# Editing an antibody Fv against an acyl carrier protein

The target is acyl carrier protein from Exiguobacterium sp.: MTKEQILVDVQEAVAEKLGKDVSEITAEKSFKDDLGADSLEVMEMVMDLEDKFDITIEDEDAEKLATVGDVVAYIETKL

The starting Fv is: VH: QVQLVQSGAEVKKPGSSVKVSCKASGYDFTSYSISWVRQAPGQGLEYLGIIVPKFDGANYNEKFKGRVTITADKSTSTAYMELSSLRSEDTAVYYCAREGSEDEYTYTGFDVWGQGTMVTVSS VL: DVVMTQSPLSLPVTLGQPASISCRSSQSLLHKNGNNYLYWFQQRPGQSPRRLIYKASNRASGVPDRFSGSGSGTDFTLKISRVEAEDVGVYYCMQSLERPFTFGQGTKLEIK

Here is the predicted structure of the unmutated complex.
């Protein structure tokens, strides 16, 4: 999958979790600073992405996922 | 100028290993993925795998049966491809290539290629 | 793996005439987002590949407008409206929908 294909699925998951429009979910957006997610919402979103992509996101790696673009780039390495 | 400069030609014996370097310049190394592609003499192009430097994460073409290792050194902006247990059919030019983006994170294929590194495997 | 099949494999063309290269994939390259993940590269003699077309029909920056791409699903075409001497080389299609990324066999364009 390309980053663009992954981004579409990530946008859907993030929008659903945070109750936002998919158009607000762009790669440069920070989950905490731009999208207003708290620590629990970030953790739940990571679990949703693990299920959606059928991958395991290590706790160490999850701590590095600050932006939507970070998530897309990380998932690219797991598929 | 965005550039990928590769290490020089190598002559190797069967069963040995080769490690090819790819030095990036002119852009933020951690913001782009680098892929490796090879071309046997007179043949087409074959994808080997990718490195995402931000996460030090790699993904490989399974055809190479774990013989390929792709890494990145962020401090030197350099990607590496190592191929072990070399065979004569591994004789090829090895290219590194950057994943391109035009706008809004659109994947545009390989926009910048290294000059290629000839690896010759012979007895 | 997705098999990419190019035709013709050899394409002699008179200067100034059009050229057309076909690429067919063993499965659809059309994603649910509406994009076809098909790319065209040019490799001039002794040089590295150069990107021409991305996502079937988008011309890369710096590529002359005599190059165009079209097609969807499994059938794609690269056209050169008027072949110039600098167009000599091998042309490859590539797909990026499925891993591993795979290339066509190449089409060698020569001036006759």
């Amino acid at each position: 999958m390309t980053k663009e294909q992954i981004l579409v699925d990530v946008q859907e998951a993030v929008a659903e979790k945070l109750g936002k429009d998919v158009s607000e979910i762009t790669a440069e957006k920070s989950f905490k600073d731009d999208l207003g997610a708290d620590s629990l919402e970030v953790m739940e979103m990571v679990m949703d992405l693990e299920d959606k992509f059928d991958i395991t996101i290590e706790d160490e790696d999850a701590e590095k996922l600050a932006t939507v673009g970070d998530v897309v780039a990380y998932i690219e390495t797991k598929l | 100028q965005v550039q990928l400069v590769q290490s020089g030609a190598e002559v190797k014996k069967p069963g040995s290993s080769v490690k090819v370097s790819c030095k990036a310049s002119g852009y933020d190394f951690t913001s782009y993925s680098i892929s490796w592609v090879r071309q046997a003499p007179g043949q087409g192009l074959e994808y080997l795998g990718i490195i995402v430097p931000k996460f030090d994460g790699a993904n490989y073409n399974e055809k190479f049966k774990g013989r390929v290792t792709i890494t990145a050194d962020k401090s030197t902006s350099t990607a590496y491809m190592e191929l072990s247990s070399l065979r004569s059919e591994d004789t090829a030019v090895y290219y590194c290539a950057r994943e391109g983006s035009e706008d809004e994170y659109t994947y545009t294929g390989f926009d910048v290629w290294g000059q290629g590194t000839m690896v010759t495997v012979s007895s | 793996d997705v098999v990419m099949t190019q035709s013709p494999l050899s394409l002699p063309v008179t200067l100034g005439q059009p050229a057309s290269i076909s690429c067919r994939s063993s499965q659809s390259l059309l994603h649910k987002n509406g994009n076809n993940y098909l790319y065209w590269f040019q490799q001039r003699p002794g040089q590295s590949p150069r990107r021409l077309i991305y996502k079937a029909s988008n011309r890369a920056s710096g590529v002359p407008d005599r190059f165009s791409g079209s097609g969807s699903g499994t059938d794609f075409t690269l056209k050169i409206s008027r072949v110039e001497a600098e167009d000599v080389g091998v042309y490859y299609c590539m797909q990026s929908l499925e891993r591993p990324f795979t290339f066509g066999q190449g089409t060698k364009l020569e001036i006759k």

Antibody residues are marked HC (heavy chain) or LC (light chain) and numbered sequentially along each chain. Unmarked residues belong to the target.

The site is mostly helical. The light chain faces Glu4, Gln5, Val8 and Asp9. The heavy chain reaches Lys3, Ala27 and the stretch from Leu65 to Leu79, where nonpolar surface lies beside acidic Asp70 and Glu76.

All structures and outcomes here come from computation, with no experiment behind them. Each round is compared with the best design so far, called the reference.

## Round 1: HC Thr106 to Arg

This CDR-H3 threonine grazes Glu4. Arginine is predicted to weaken binding and is dropped. Despite the attractive charge pairing, no reliable complex emerges, so the cause is unclear.

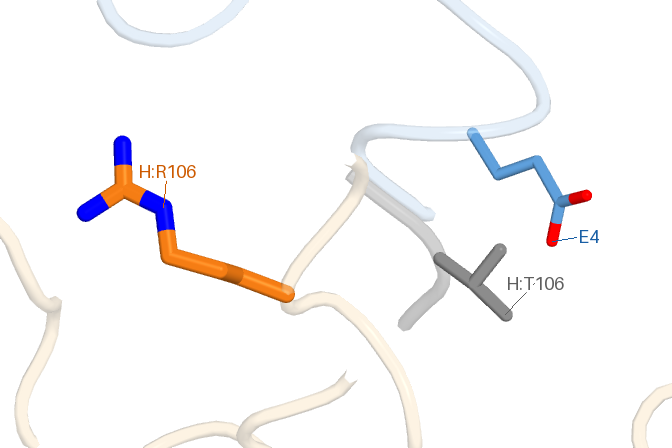
HC Thr106 to Arg near Glu4, overlaid on the reference pose, with the old side chain gray, the new orange and target residues blue. Here and below, any dashes link polar atoms that lie close in one sampled model; the discussion ignores those that don't recur across predictions.

## Round 2: HC Phe55 to Met

In CDR-H2, the phenylalanine rests against Leu65, Asp70, Ala73 and Tyr74. The predicted effect is positive, and this variant becomes the reference. Methionine keeps all four partners, perhaps fitting them better through its flexibility. Elsewhere, LC Leu97 gains a backbone hydrogen bond with Met1.

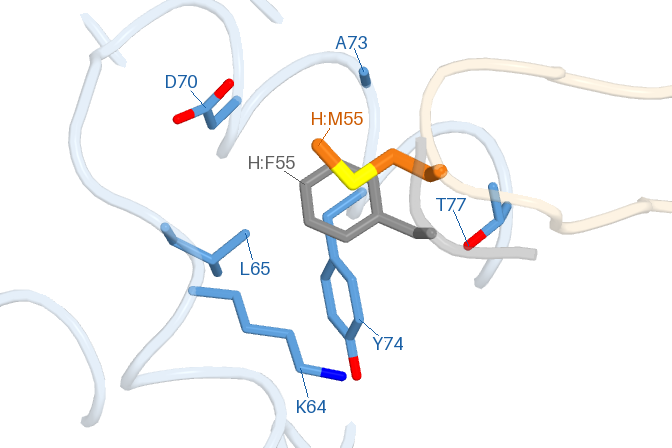
HC Phe55 to Met beside Leu65, Asp70, Ala73 and Tyr74.

## Round 3: HC Val52 to Arg, HC Ala58 to Trp, HC Tyr105 to Met, LC Lys32 to Arg

The valine meets Glu76 and Thr77, and the alanine brushes Thr77. The tyrosine covers Lys3, Leu7, Ala27, Gly69 and Val72, while the lysine pairs with Asp9 and Glu12. Predicted affinity is far lower, so the reference stands. The complex is too uncertain to interpret, though crowding in CDR-H2 or lost aromatic packing could contribute.

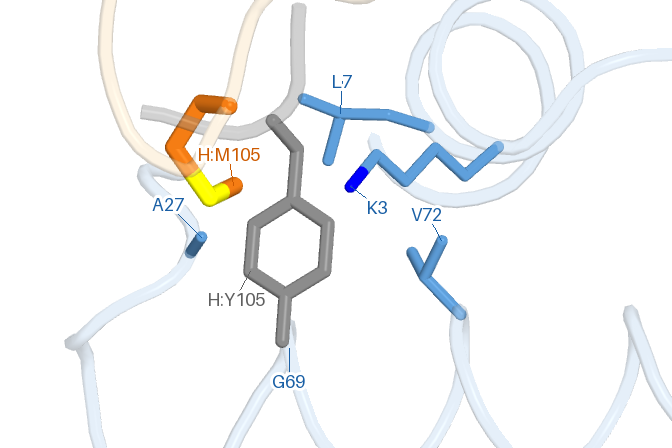
HC Tyr105 to Met, overlaid on the reference pose with Lys3, Leu7, Ala27, Gly69 and Val72.

## Round 4: HC Ser33 to Val, HC Tyr107 to Leu, LC Lys32 to Ser, LC Asn35 to Leu

The serine grazes Glu76, and the tyrosine contacts Thr2 and Glu4. In CDR-L1, the lysine bridges to Asp9 and Glu12, and the asparagine hydrogen-bonds to Glu4. The set is predicted to be deleterious and is discarded. HC Leu107 packs against Thr2, Lys3 and Glu4, but those CDR-L1 polar bonds disappear, plausibly outweighing the added packing.

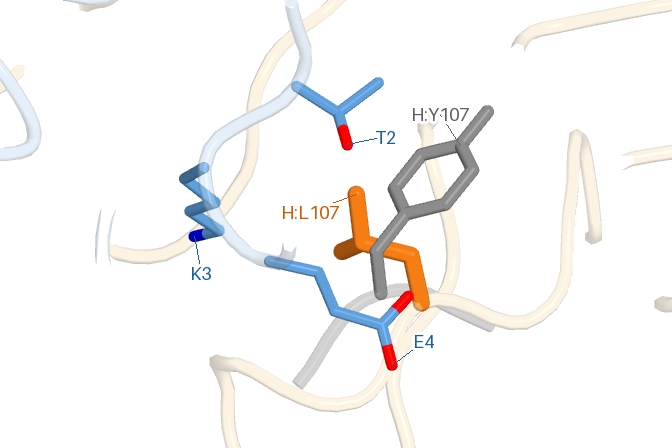
HC Tyr107 to Leu beside Thr2, Lys3 and Glu4.

## Round 5: HC Ser33 to Asp, HC Thr106 to Asn, LC Ser96 to Ala, LC Leu97 to Phe

HC Ser33 lightly touches Glu76, and HC Thr106 skims Lys3 and Glu4. In CDR-L3, the serine brushes Met1, Thr2 and Gln5, while the leucine backbone bonds to Met1 and Gln5. Together the edits are predicted to strengthen binding, and all four are kept. HC Asp33 forms a salt bridge with Lys3, though it lies near acidic Glu76, and LC Tyr37 gains contact with Thr2. The bridge may help, but its contribution is not isolated.

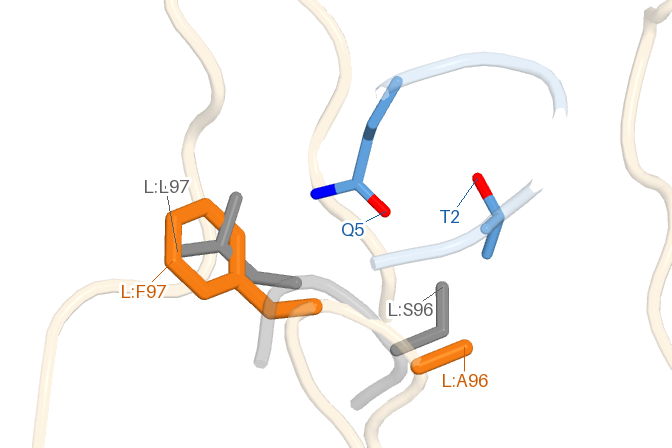
LC Leu97 to Phe and LC Ser96 to Ala beside Thr2 and Gln5.

## Round 6: LC Ala96 to Ser

The alanine makes only glancing contact with Thr2 and Gln5. Restoring serine is predicted to be neutral, so alanine stays. Serine gains a backbone hydrogen bond with Met1, yet either small residue seems adequate.

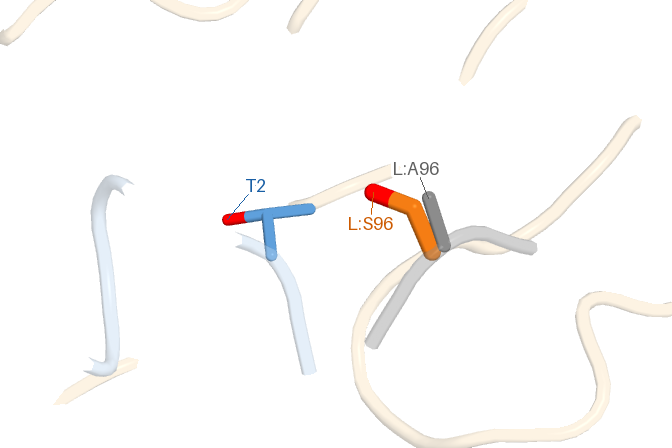
LC Ala96 to Ser beside Thr2.

## Round 7: HC Met55 to Leu, LC Tyr37 to Leu, LC Phe97 to Trp, LC Arg99 to Gln

The methionine lies against Asp70, Ala73 and Tyr74. The tyrosine covers Thr2 and Gln5 and hydrogen-bonds to Glu4, the phenylalanine backbone bonds to Gln5, and the arginine pairs with Glu76. The predicted effect is strongly negative, and nothing is kept. No dependable pose results, although removing both a hydroxyl and a positive charge that engage target acids is a plausible cause.

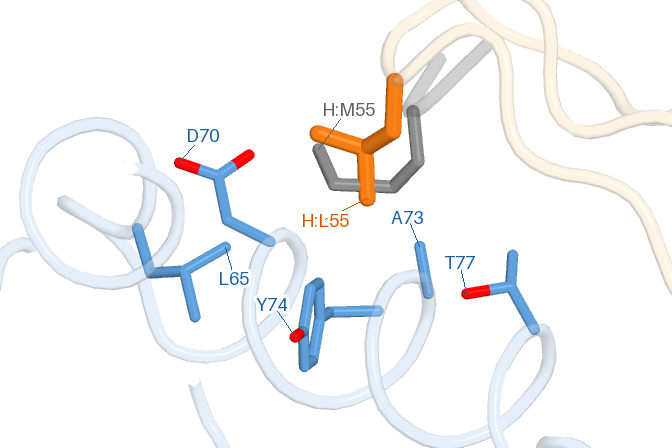
HC Met55 to Leu beside Leu65, Asp70, Ala73 and Tyr74.

## Round 8: HC Glu99 to Ala

This CDR-H3 glutamate sits near the like charge of Glu76. With alanine, predicted affinity is lower, and the reference holds. Alanine has no persistent target contact, and HC Tyr105 loses Val72. The acid may help organize the loop despite the repulsion.

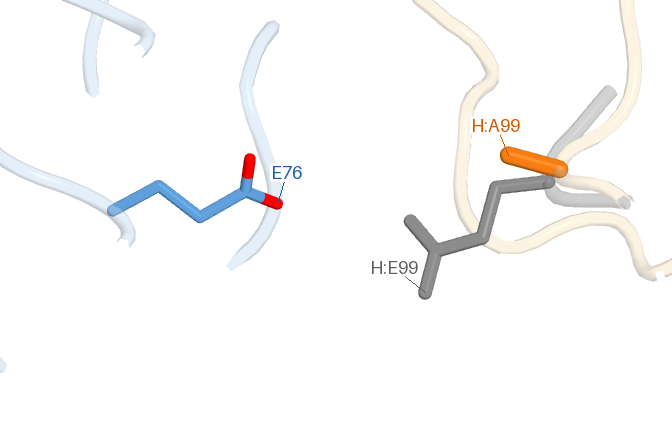
HC Glu99 to Ala near Glu76.

## Round 9: HC Ile50 to Tyr

The isoleucine, in CDR-H2, just reaches Glu76. Tyrosine is predicted to be deleterious and is not retained. It packs against Glu76 and hydrogen-bonds to its backbone, while HC Asn59 gains a bond to the Thr77 backbone. These added contacts do not explain the result.

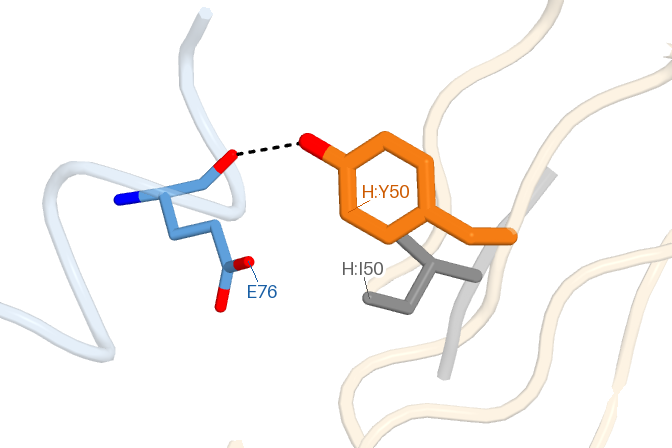
HC Ile50 to Tyr beside Glu76.

## Round 10: HC Glu99 to Asp

The glutamate near Glu76 is now shortened by one carbon. This edit is predicted to be beneficial and joins the reference. Aspartate has no lasting target contact. Given the alanine result, it may preserve a useful carboxylate while drawing it away from Glu76.

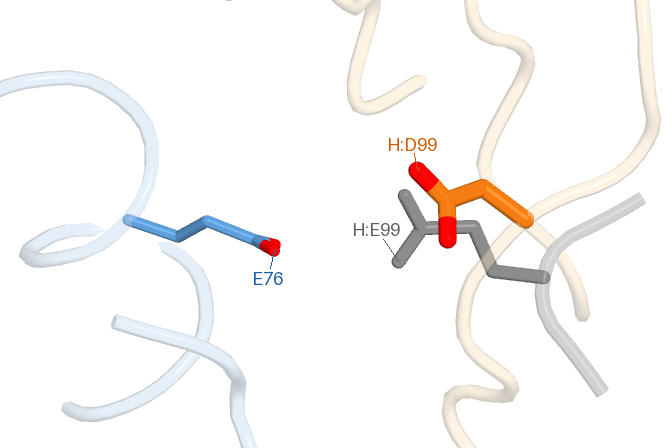
HC Glu99 to Asp near Glu76.

## Round 11: LC Ala96 to His

A ring replaces the methyl group that brushes Thr2 and Gln5. Predicted affinity is much lower, so alanine remains. Histidine packs against Thr2, but LC Tyr37 loses that contact and LC Arg99 shifts its hydrogen bond from the Met1 backbone to that of Glu76. Bulk here probably disturbs its neighbours.

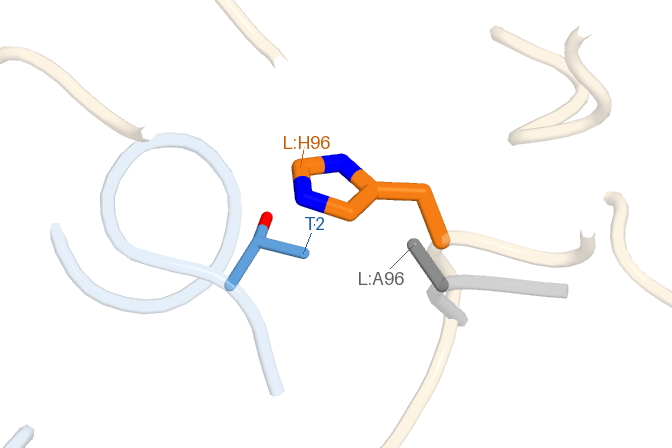
LC Ala96 to His beside Thr2.

## Round 12: HC Ser101 to Leu

This CDR-H3 serine scarcely meets Lys3. Leucine is predicted to weaken binding greatly and is rejected. It finds no stable partner, HC Asp99 now lies near Glu76, and LC Arg99 again trades Met1 for the Glu76 backbone. The effect may act through loop shape.

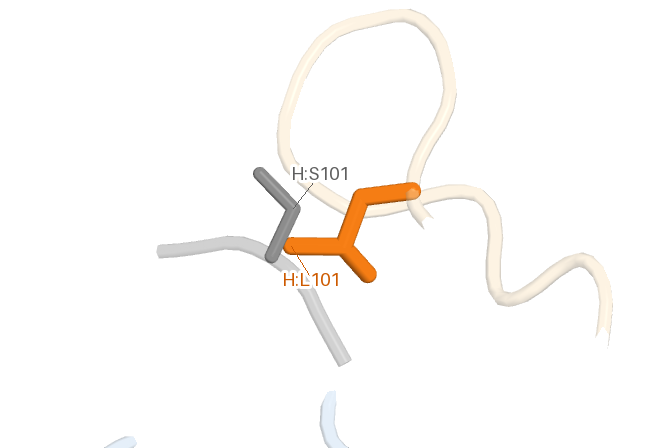
HC Ser101 to Leu, with the reference overlaid on the new pose and no target residue close enough to draw.

## Round 13: HC Tyr107 to His

In the current reference, this CDR-H3 tyrosine has no consistent target contact. Predicted affinity is essentially unchanged, and tyrosine stays. Histidine also lacks a partner, which may explain the tolerance.

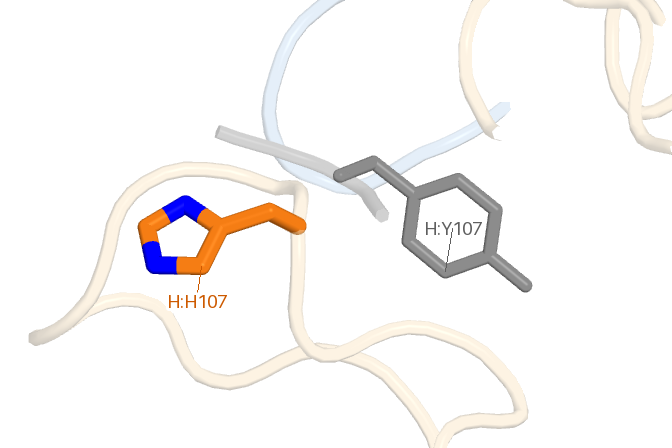
HC Tyr107 to His, with the reference overlaid on the new pose and no target residue in range.

## Round 14: LC His31 to Phe

The CDR-L1 histidine lies over Gln5 and Val8. Predicted affinity is higher, and phenylalanine is carried forward. It keeps both partners, and its nonpolar ring probably suits Val8 better. CDR-H3 also adjusts: HC Glu104 gains Leu7 and Val72, while HC Tyr105 leaves Lys3 and Val72 and bonds to the Ala27 backbone.

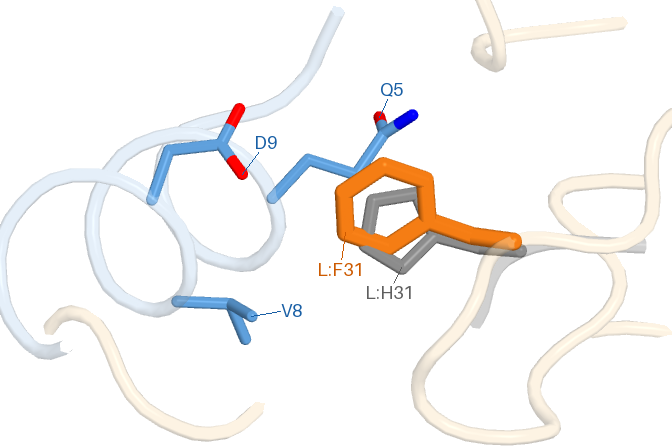
LC His31 to Phe beside Gln5, Val8 and Asp9.

## Round 15: HC Gly57 to Ala, HC Ser101 to Leu, HC Tyr105 to Leu, LC Asn33 to Val

The glycine and serine graze Thr77 and Lys3, respectively. The tyrosine engages Leu7 and Ala27, and the asparagine hydrogen-bonds to Glu4. The combination is predicted to be highly deleterious and is dropped. Its pose is unreliable. HC Ser101 to Leu, already costly alone, may account for much of the loss.

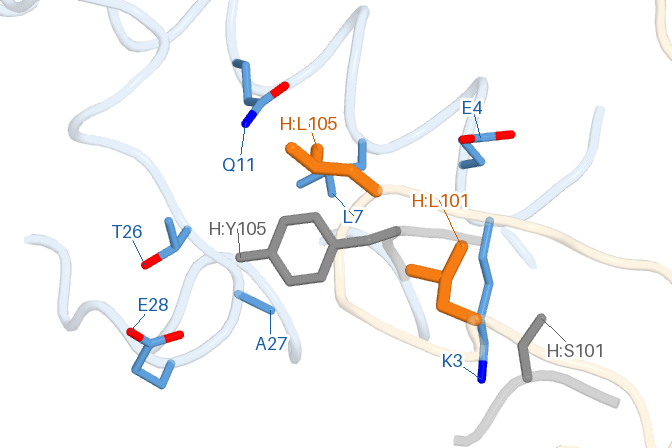
HC Tyr105 to Leu and HC Ser101 to Leu with Lys3, Glu4, Leu7 and Ala27.

## Round 16: HC Glu104 to Asp

This CDR-H3 glutamate rests on Leu7 and Val72. The predicted effect is neutral, leaving the reference unchanged. Aspartate loses that packing, and HC Tyr105 and HC Tyr107 lose hydrogen bonds. A new salt bridge from HC Glu102 to Lys3 may compensate.

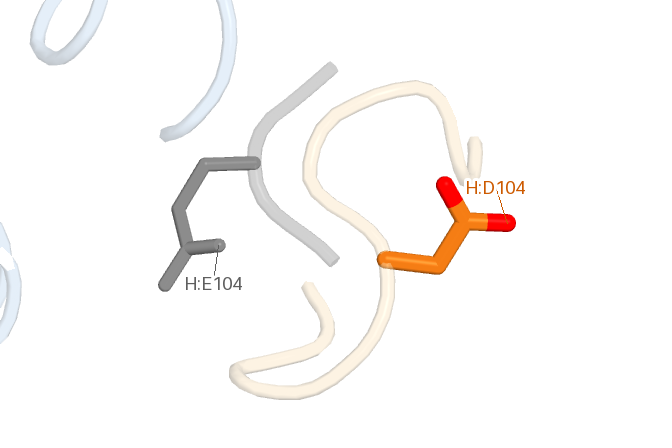
HC Glu104 to Asp, with the reference overlaid on the new pose and no target residue near enough to show.

## Round 17: HC Asp33 to Ser, HC Met55 to Phe, HC Glu104 to Asp, LC Phe31 to His

The aspartate pairs with Lys3, and the methionine covers the Ala73 patch. The glutamate meets Leu7 and Val72, and the phenylalanine covers Gln5 and Val8. These edits are predicted to weaken binding sharply, and none is kept. HC Ser33 replaces the salt bridge with hydrogen bonds to Lys3 and Glu76, HC Asp104 loses contact, and both restored rings retain the same partners. Since HC Glu104 to Asp is neutral alone, the three reversions probably matter more.

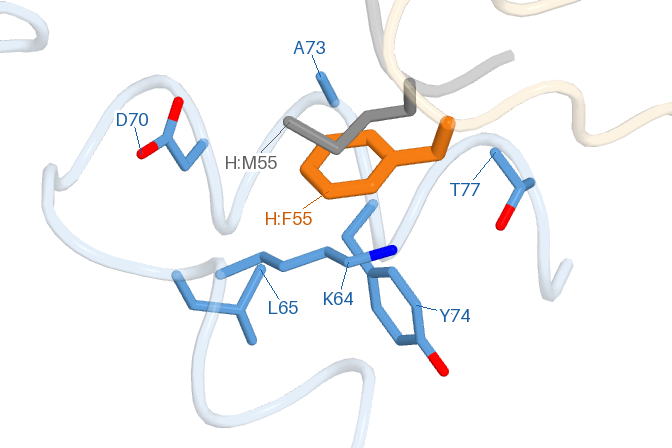
HC Met55 to Phe beside Leu65, Asp70, Ala73 and Tyr74.

## Round 18: HC Val52 to Met, HC Glu104 to His, HC Tyr105 to Lys, LC Arg99 to Asn

The valine contacts Glu76 and Thr77, the CDR-H3 pair covers Leu7, Ala27 and Val72, and the arginine engages Met1 and Glu76. Predicted affinity is far lower, so the reference stands. HC His104 spreads over Lys3, Leu7, Ala27 and Val72, but HC Lys105 merely brushes Glu4. Salt bridges from LC Arg99 to Glu76 and HC Lys54 to Asp70 vanish, likely adding to the cost.

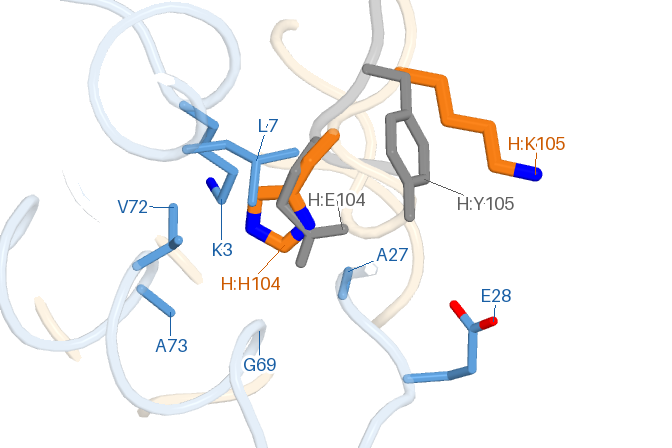
HC Glu104 to His and HC Tyr105 to Lys with Lys3, Leu7, Ala27 and Val72.

## The final design and the target's preferences

The best design is the reference from round 14: VH: QVQLVQSGAEVKKPGSSVKVSCKASGYDFTSYDISWVRQAPGQGLEYLGIIVPKMDGANYNEKFKGRVTITADKSTSTAYMELSSLRSEDTAVYYCARDGSEDEYNYTGFDVWGQGTMVTVSS VL: DVVMTQSPLSLPVTLGQPASISCRSSQSLLFKNGNNYLYWFQQRPGQSPRRLIYKASNRASGVPDRFSGSGSGTDFTLKISRVEAEDVGVYYCMQAFERPFTFGQGTKLEIK

Its predicted affinity is far higher than at the start, and its interface is modelled with confidence. It carries HC Ser33 to Asp, HC Phe55 to Met, HC Glu99 to Asp, HC Thr106 to Asn, LC His31 to Phe, LC Ser96 to Ala and LC Leu97 to Phe.

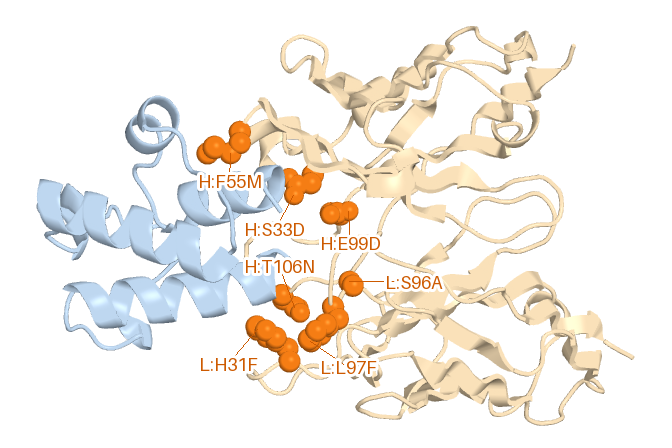
The final complex, with the target pale blue, the binder pale orange and side chains that differ from the start as orange spheres.

The predictions favor nonpolar packing surrounded by matched charges. Single edits support flexible methionine at HC 55 against Ala73 and Tyr74, phenylalanine at LC 31 over Val8, and a short acid at HC 99.

Modelled contacts and grouped edits suggest keeping an acid at HC 33 for Lys3 and tyrosine at HC 105 for Leu7 and Ala27. They also favor positive side chains at HC 54 for Asp70, LC 32 for Asp9 and Glu12, and LC 99 for Glu76. Glu4 is held by a polar cluster of LC Asn33, LC Asn35, LC Tyr37 and LC Lys55.

The predictions disfavor stripping those polar partners, enlarging the small residues at LC 96 and HC 101, or placing tyrosine at HC 50 or arginine at HC 106. Even a residue with little target contact may have no room to grow.